# Designing a nanobody against a Streptomyces barrel domain

The target was an allene oxide cyclase barrel-like domain-containing protein from Streptomyces, possibly just one domain of it.

Target sequence: MTARAEQITYLSNGNPQTGVGKQYLYINTIQRNGQPFGKEMLECTQIGGTLTSPSPHSDQCRGTFLFPDGQVTWQNGTSSPTSAPPEDIDIAITGGTDRYAGATGYGHVNLTAPGESTQTLHLWLRPEVRGR

Starting nanobody (VHH): EVQLVESGGGVVQPGGSLRLSCAASGSSISIMLLAWYRQAPGKQRELVALITPSGSIKSADSVKGRFTISRVNAKDTVYLQMNSLRPEDTALYYCYMDRAVSLSKVDYWGQGTLVTVSS

The site comprised strands carrying the target's Tyr10, Lys22, Tyr24, Tyr26 and Trp74, and loops carrying Asn13, Pro85 and Pro114. All structures and binding effects here were computed and would need confirming by experiment.

Each step altered the baseline, the best design so far. Substituted residues are the nanobody's, and the partners they touch are the target's. Numbering is sequential along each chain rather than following an antibody scheme.

Step 1. The substitutions were leucine 33 to threonine in CDR1, threonine 52 to serine in CDR2 and serine 104 to leucine in CDR3. The starting design had no reliable pose from which to read contacts. The set seemed to hurt predicted binding. The pose remained uncertain, leaving no structural explanation.

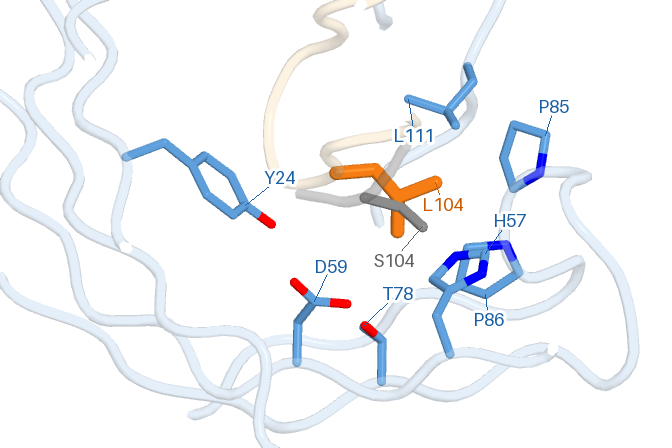
Serine 104 to leucine near the target's Tyr24, His57 and Asp59, with old side chains gray, new ones orange and target residues blue. These views use one predicted model apiece and draw its polar contacts as dashes; a bond that most other predictions lack is treated as absent in the text.

Step 2. From the same start came leucine 33 to serine and, in CDR3, serine 102 to glycine. Against the baseline, predicted binding was stronger, and both were kept. A pose emerged, with Ser33 grazing Tyr10 and Lys22 and the Gly102 backbone hydrogen-bonding to Tyr26. Having no side chain may have helped glycine approach that strand.

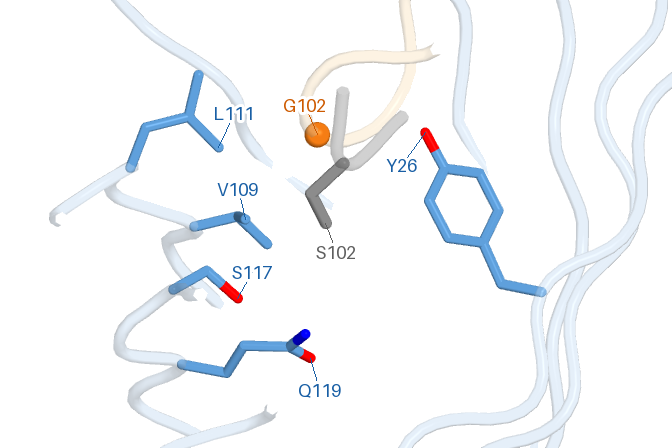
Serine 102 to glycine near the target's Tyr26, Ser117 and Gln119.

Step 3. CDR3 took arginine 99 to methionine, leucine 103 to valine and lysine 105 to isoleucine. Arg99 had brushed Tyr10 and Pro114, Leu103 had rested on Trp74 and Ile89, and Lys105 had hydrogen-bonded to Gln46 and His57. All told, the variant was predicted to bind about as well, so the baseline stayed. Met99 met Pro114, Val103 added Val109, and Ile105 lay against Lys22 and Tyr24. Lost hydrogen bonds may have offset the new packing.

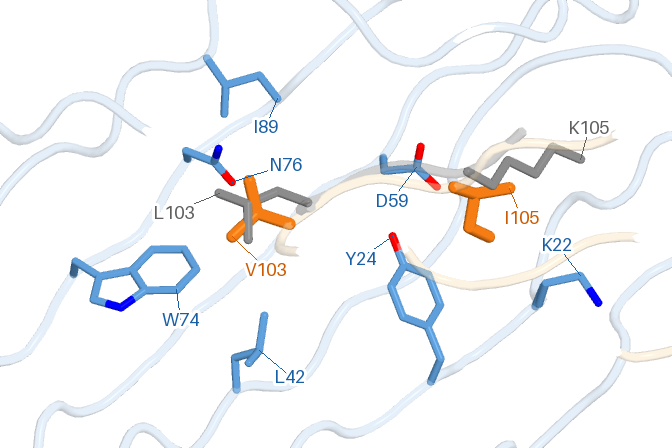
Leucine 103 to valine and lysine 105 to isoleucine near the target's Trp74, Ile89 and Tyr24.

Step 4. This step combined lysine 58 to histidine, tyrosine 96 to lysine, valine 101 to glycine and lysine 105 to asparagine. Lys58 in CDR2 had no steady partner, while in CDR3 Tyr96 touched Leu51, Val101 touched Pro85 and Tyr26, and Lys105 held Gln46 and His57. The combination appeared to harm predicted binding. No dependable pose remained, perhaps because two packing side chains were gone.

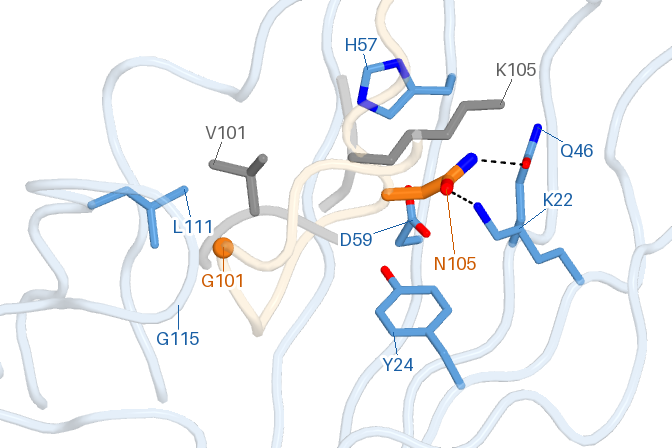
Lysine 105 to asparagine and valine 101 to glycine near the target's Gln46, His57 and Leu111.

Step 5. Alanine 100 to proline, lysine 105 to isoleucine and valine 106 to threonine all fell in CDR3. Ala100 had contacted Tyr10, Tyr24 and Tyr26, Lys105 had its Gln46 and His57 bonds, and Val106 had touched Pro85. Relative to the baseline, modelled binding was far stronger, and all three carried forward. Pro100 packed against all three tyrosines, Ile105 against Tyr10, Lys22 and Tyr24, and Thr106 against Ser83. The nanobody's Asp98 gained a hydrogen bond to Tyr10. Proline may have stiffened the loop, though no substitution was isolated.

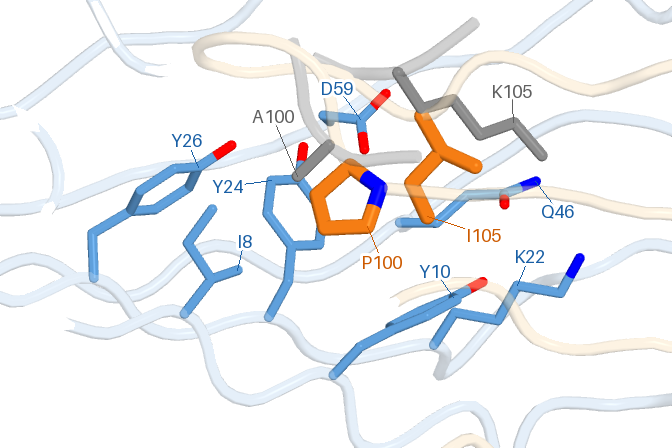
Lysine 105 to isoleucine and alanine 100 to proline near the target's Tyr10, Tyr24 and Tyr26.

Step 6. Serine 33 to leucine and threonine 52 to tyrosine joined arginine 99 to methionine and leucine 103 to valine. Ser33 had contacted Tyr10 and Ser12, Thr52 had grazed Ser12, Arg99 had grazed Tyr10, and Leu103 had sat among Cys44, Cys61, Trp74 and Ile89. Overall, the variant was predicted to bind more strongly and became the baseline. In a shifted pose, Leu33 and Tyr52 packed against Tyr10, and Tyr52 hydrogen-bonded to Asn13. Met99 reached Pro85 and Pro114, while Val103 nestled among Leu42, Trp74, Ile89 and Val109. Broader nonpolar coverage probably helped.

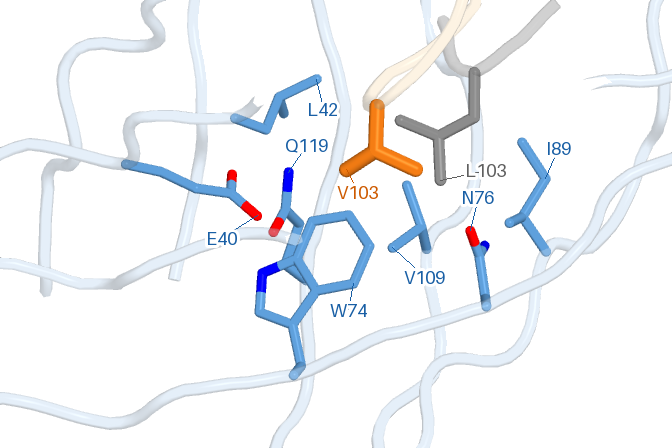
Leucine 103 to valine near the target's Leu42, Trp74, Ile89 and Val109.

Step 7. Next came serine 104 to tyrosine and isoleucine 105 to aspartate. Ser104 had lightly touched its surroundings, and Ile105 had lain on Tyr24. The pair seemed to hurt predicted binding badly. Tyr104 reached His57 and Pro85, and Asp105 formed a salt bridge with Lys22 but sat near the like-charged Asp59. Repulsion or added bulk may have outweighed the gains.

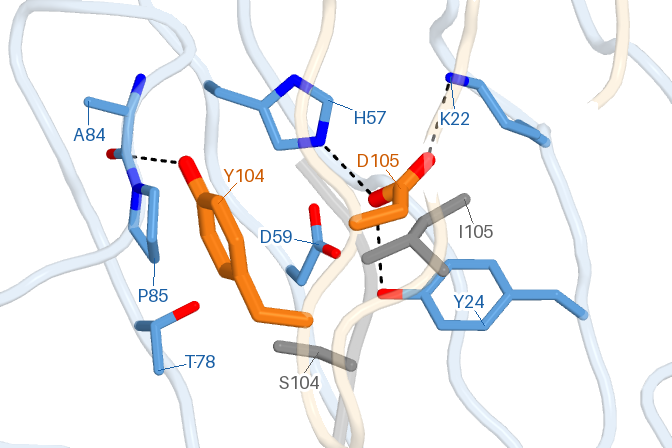
Serine 104 to tyrosine and isoleucine 105 to aspartate near the target's Lys22, His57 and Asp59.

Step 8. The substitutions were tyrosine 52 to arginine, aspartate 98 to glutamate, glycine 102 to phenylalanine and aspartate 107 to asparagine. Tyr52 had held Tyr10 and Asn13, Asp98 had bonded to Tyr10 and Lys22, Gly102 to Tyr26 and Asn28, and Asp107 to His57. Compared with the baseline, computed binding was much weaker. The pose moved, Arg52 found no steady partner, Glu98 kept its bonds and Asn107 turned to Ser83. Phe102 packed against Leu42 and Trp74 but lacked glycine's backbone bonds, suggesting that bulk there displaced the loop.

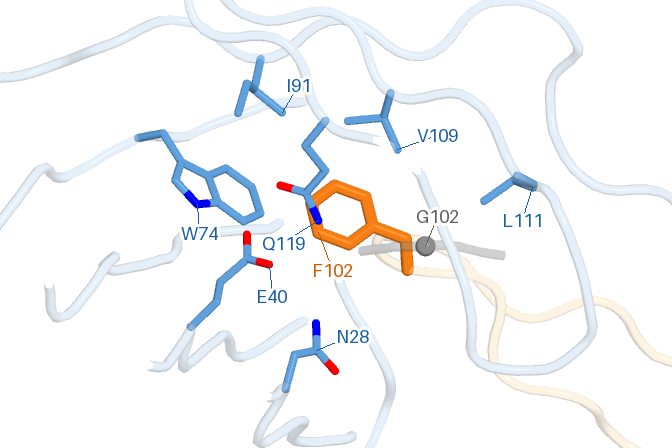
Glycine 102 to phenylalanine near the target's Asn28, Trp74 and Val109.

Step 9. Isoleucine 31 to aspartate in CDR1 accompanied tyrosine 52 to threonine, aspartate 98 to glutamate and isoleucine 105 to lysine. The old residues' respective partners included Ala5, Tyr10, Lys22 and Tyr24. On balance, the variant was predicted to bind far more weakly. It could not be placed reliably, possibly because three packing groups had become smaller or charged.

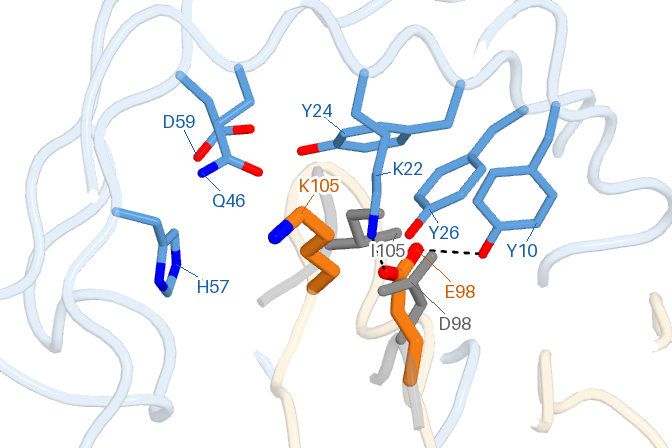
Isoleucine 105 to lysine and aspartate 98 to glutamate near the target's Tyr10, Lys22 and Tyr24.

Step 10. This step made tyrosine 52 to threonine, valine 103 to leucine and isoleucine 105 to lysine, at positions touching Tyr10, the Trp74 pocket and Tyr24 respectively. The trio looked very damaging to predicted binding. As the pose shifted, Thr52 lost steady contact, Leu103 missed Leu42, and Lys105 approached Lys22. Lost packing and like charges were both plausible causes.

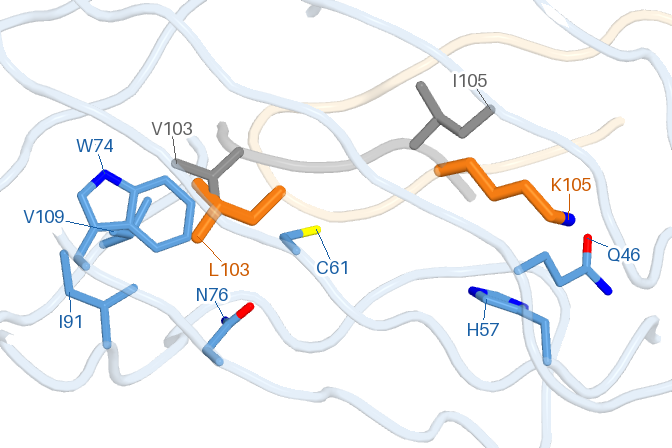
Valine 103 to leucine and isoleucine 105 to lysine near the target's Trp74, Val109 and His57.

Step 11. CDR3 received valine 101 to asparagine, valine 103 to isoleucine and aspartate 107 to glutamate. Val101 had touched Pro86 and Leu111, Val103 had occupied the pocket, and Asp107 had bonded to His57. Against the baseline, expected binding was far weaker. Asn101 lost Pro86, Ile103 kept valine's partners, and Glu107 traded His57 for Lys22 and Ser83. A polar amide may have suited the Leu111 surface poorly, but the contacts hardly explained so large a drop.

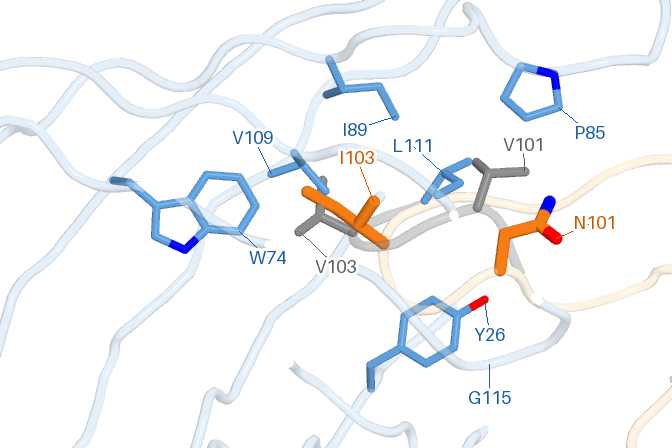
Valine 103 to isoleucine and valine 101 to asparagine near the target's Trp74, Ile89 and Leu111.

Step 12. Tyrosine 52 to tryptophan was paired with aspartate 98 to glycine. Both old residues had touched Tyr10, with Tyr52 also bonding to Asn13 and Asp98 to Lys22. Altogether, the variant was modelled as binding much more weakly. It had no trustworthy pose. Glycine could not supply the salt bridge, and tryptophan may have been too large.

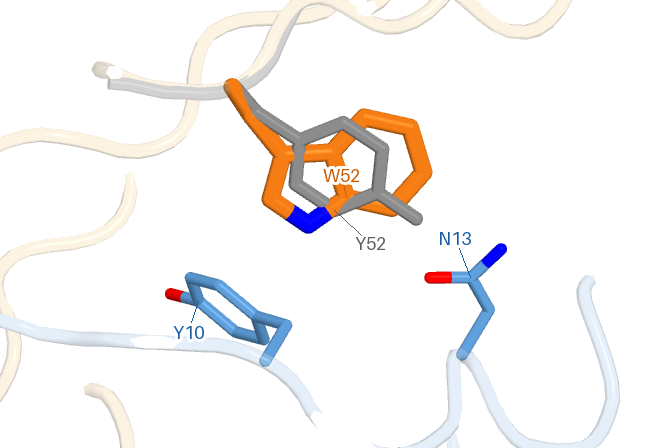
Tyrosine 52 to tryptophan, laid onto the earlier design's pose, near the target's Tyr10 and Asn13.

Step 13. The substitutions were lysine 58 to methionine, valine 101 to isoleucine and glycine 102 to serine. Lys58 had skimmed Asn13, Val101 had touched Pro86 and Leu111, and Gly102 had bonded to Tyr26 and Asn28. The set seemed to reduce predicted binding. Met58 changed little, Ile101 added Pro85 and Ile89, and Ser102 added hydrogen bonds to Ser117 and Gln119. The nanobody's Val103 lost Leu42, however, hinting at crowding.

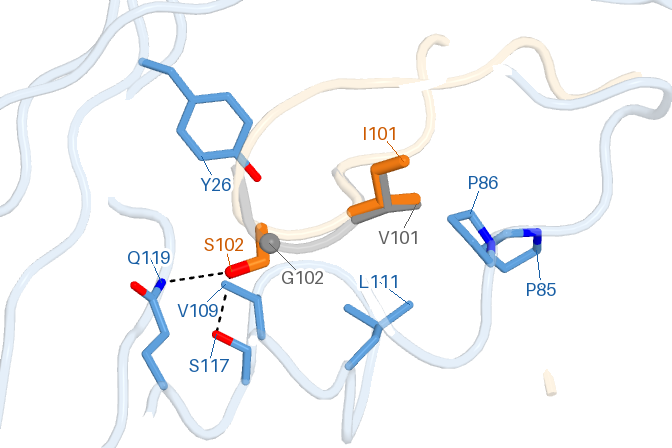
Glycine 102 to serine and valine 101 to isoleucine near the target's Leu111, Ser117 and Gln119.

Step 14. Leucine 33 to alanine came with valine 101 to glycine and threonine 106 to asparagine. Leu33 had leaned on Tyr10, Val101 on Pro86 and Leu111, and Thr106 faintly on His57 and Ser80. Beside the baseline, predicted binding was much weaker. The pose became uncertain, perhaps through lost hydrophobic packing.

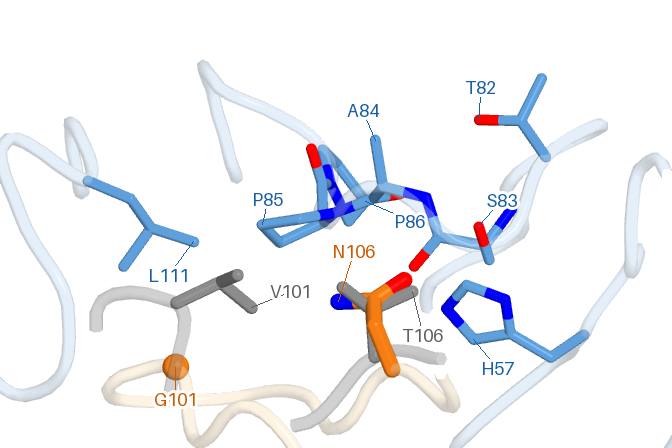
Threonine 106 to asparagine and valine 101 to glycine near the target's His57, Pro86 and Leu111.

Step 15. CDR3 took proline 100 to asparagine, valine 103 to arginine, serine 104 to threonine and aspartate 107 to alanine. Pro100 had contacted Ile8, Tyr26 and Gly115, Val103 the pocket and Asp107 His57, while Ser104 made only light contacts. All told, the variant was predicted to bind far more weakly. No credible pose survived. Arginine's long, charged side chain probably suited the nonpolar pocket poorly.

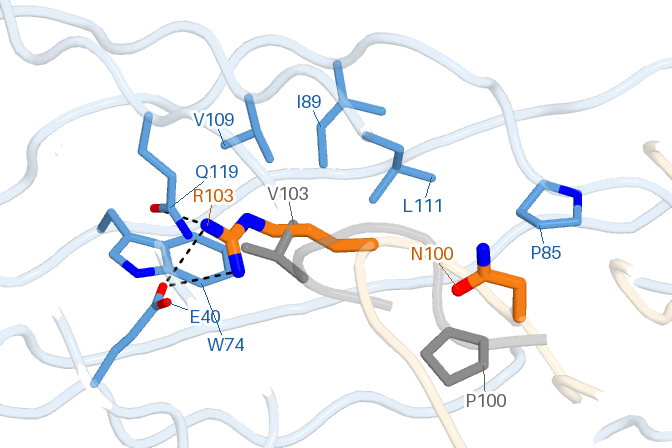
Valine 103 to arginine and proline 100 to asparagine near the target's Trp74, Ile89 and Val109.

Step 16. Proline 53 to isoleucine in CDR2 joined valine 103 to arginine and isoleucine 105 to leucine. The old residues had packed against Tyr10, the pocket and Tyr24 respectively. These substitutions appeared to hurt modelled binding severely. The pose was again unresolved. Arginine was a shared suspect with step 15, though never tested alone.

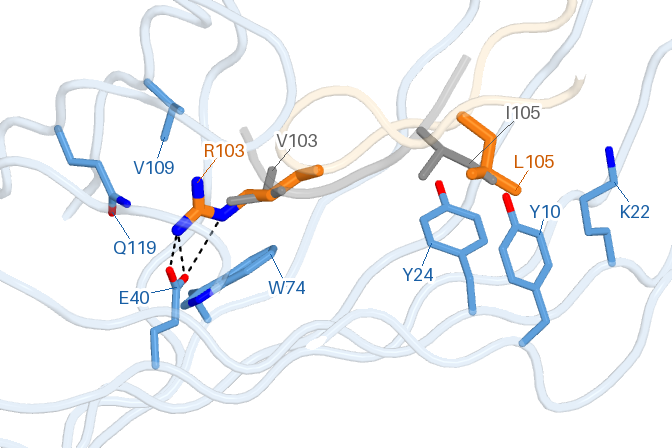
Valine 103 to arginine and isoleucine 105 to leucine near the target's Trp74, Val109 and Tyr24.

Step 17. This step combined leucine 33 to tryptophan, proline 53 to tryptophan and isoleucine 105 to serine. Leu33 and Pro53 had shared Tyr10, and Ile105 had covered Tyr24. Versus the baseline, computed binding was far weaker. No clear pose emerged. Two large rings may have crowded Tyr10, while serine offered Tyr24 little.

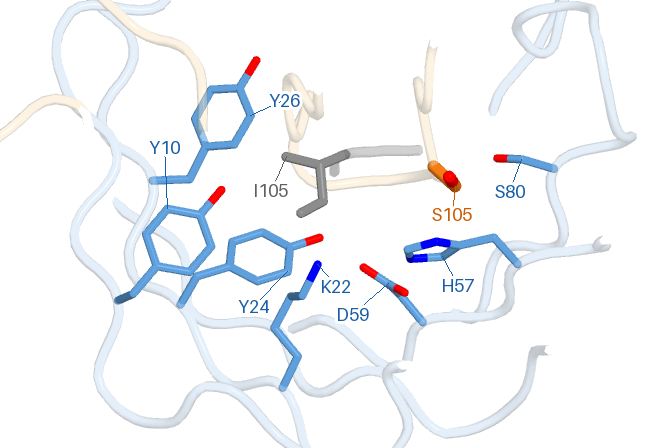
Isoleucine 105 to serine, laid onto the earlier design's pose, near the target's Lys22 and Tyr24.

Step 18. Tyrosine 52 to threonine and isoleucine 105 to lysine replaced residues touching Tyr10, Asn13 and Tyr24. Overall, the variant was predicted to bind much more weakly. Thr52 had no steady partner, and Lys105 still touched Tyr24 but lacked the backbone bond. This pair thus did damage even without step 10's leucine, likely by weakening both tyrosine contacts.

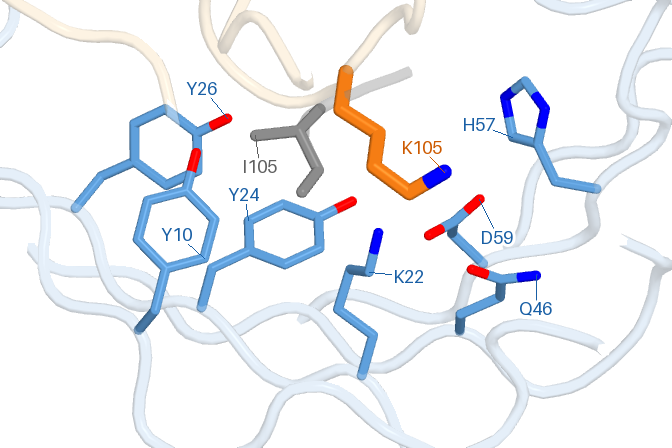
Isoleucine 105 to lysine near the target's Lys22, Tyr24 and His57.

The best design came from step 6. It was predicted to bind far better than the start, with moderate confidence in its interface.

Final nanobody: EVQLVESGGGVVQPGGSLRLSCAASGSSISIMLLAWYRQAPGKQRELVALIYPSGSIKSADSVKGRFTISRVNAKDTVYLQMNSLRPEDTALYYCYMDMPVGVSITDYWGQGTLVTVSS

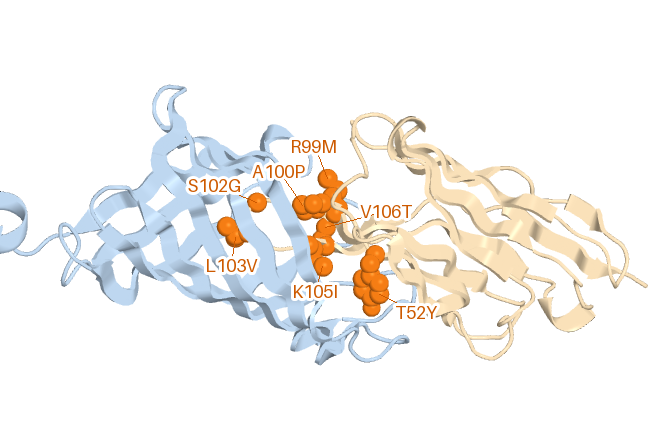
The whole final complex, with the target pale blue, the nanobody pale orange and side chains that differ from the start as orange spheres.

Since substitutions always came in groups, the preferences at single positions are inferences. The predictions favored a compact, mostly nonpolar CDR3. The nanobody's Met99, Pro100 and Val101 covered the target's Pro114, Tyr26 and Leu111. Gly102 brought its backbone to the target's Tyr26 and Asn28, Val103 fitted the hydrophobic Trp74 pocket, and Ile105 lay on Tyr24.

They also favored surrounding the target's Tyr10 with the nanobody's Leu33, Tyr52 and Pro53, and keeping short acidic side chains at 98 and 107 for the target's Lys22 and His57. They argued against a side chain at nanobody position 102, charge at 103 or 105, glycine or a polar residue at 101, and replacing Tyr52. Extra hydrogen bonds and salt bridges did not reliably improve predicted binding when they came at the cost of this packing.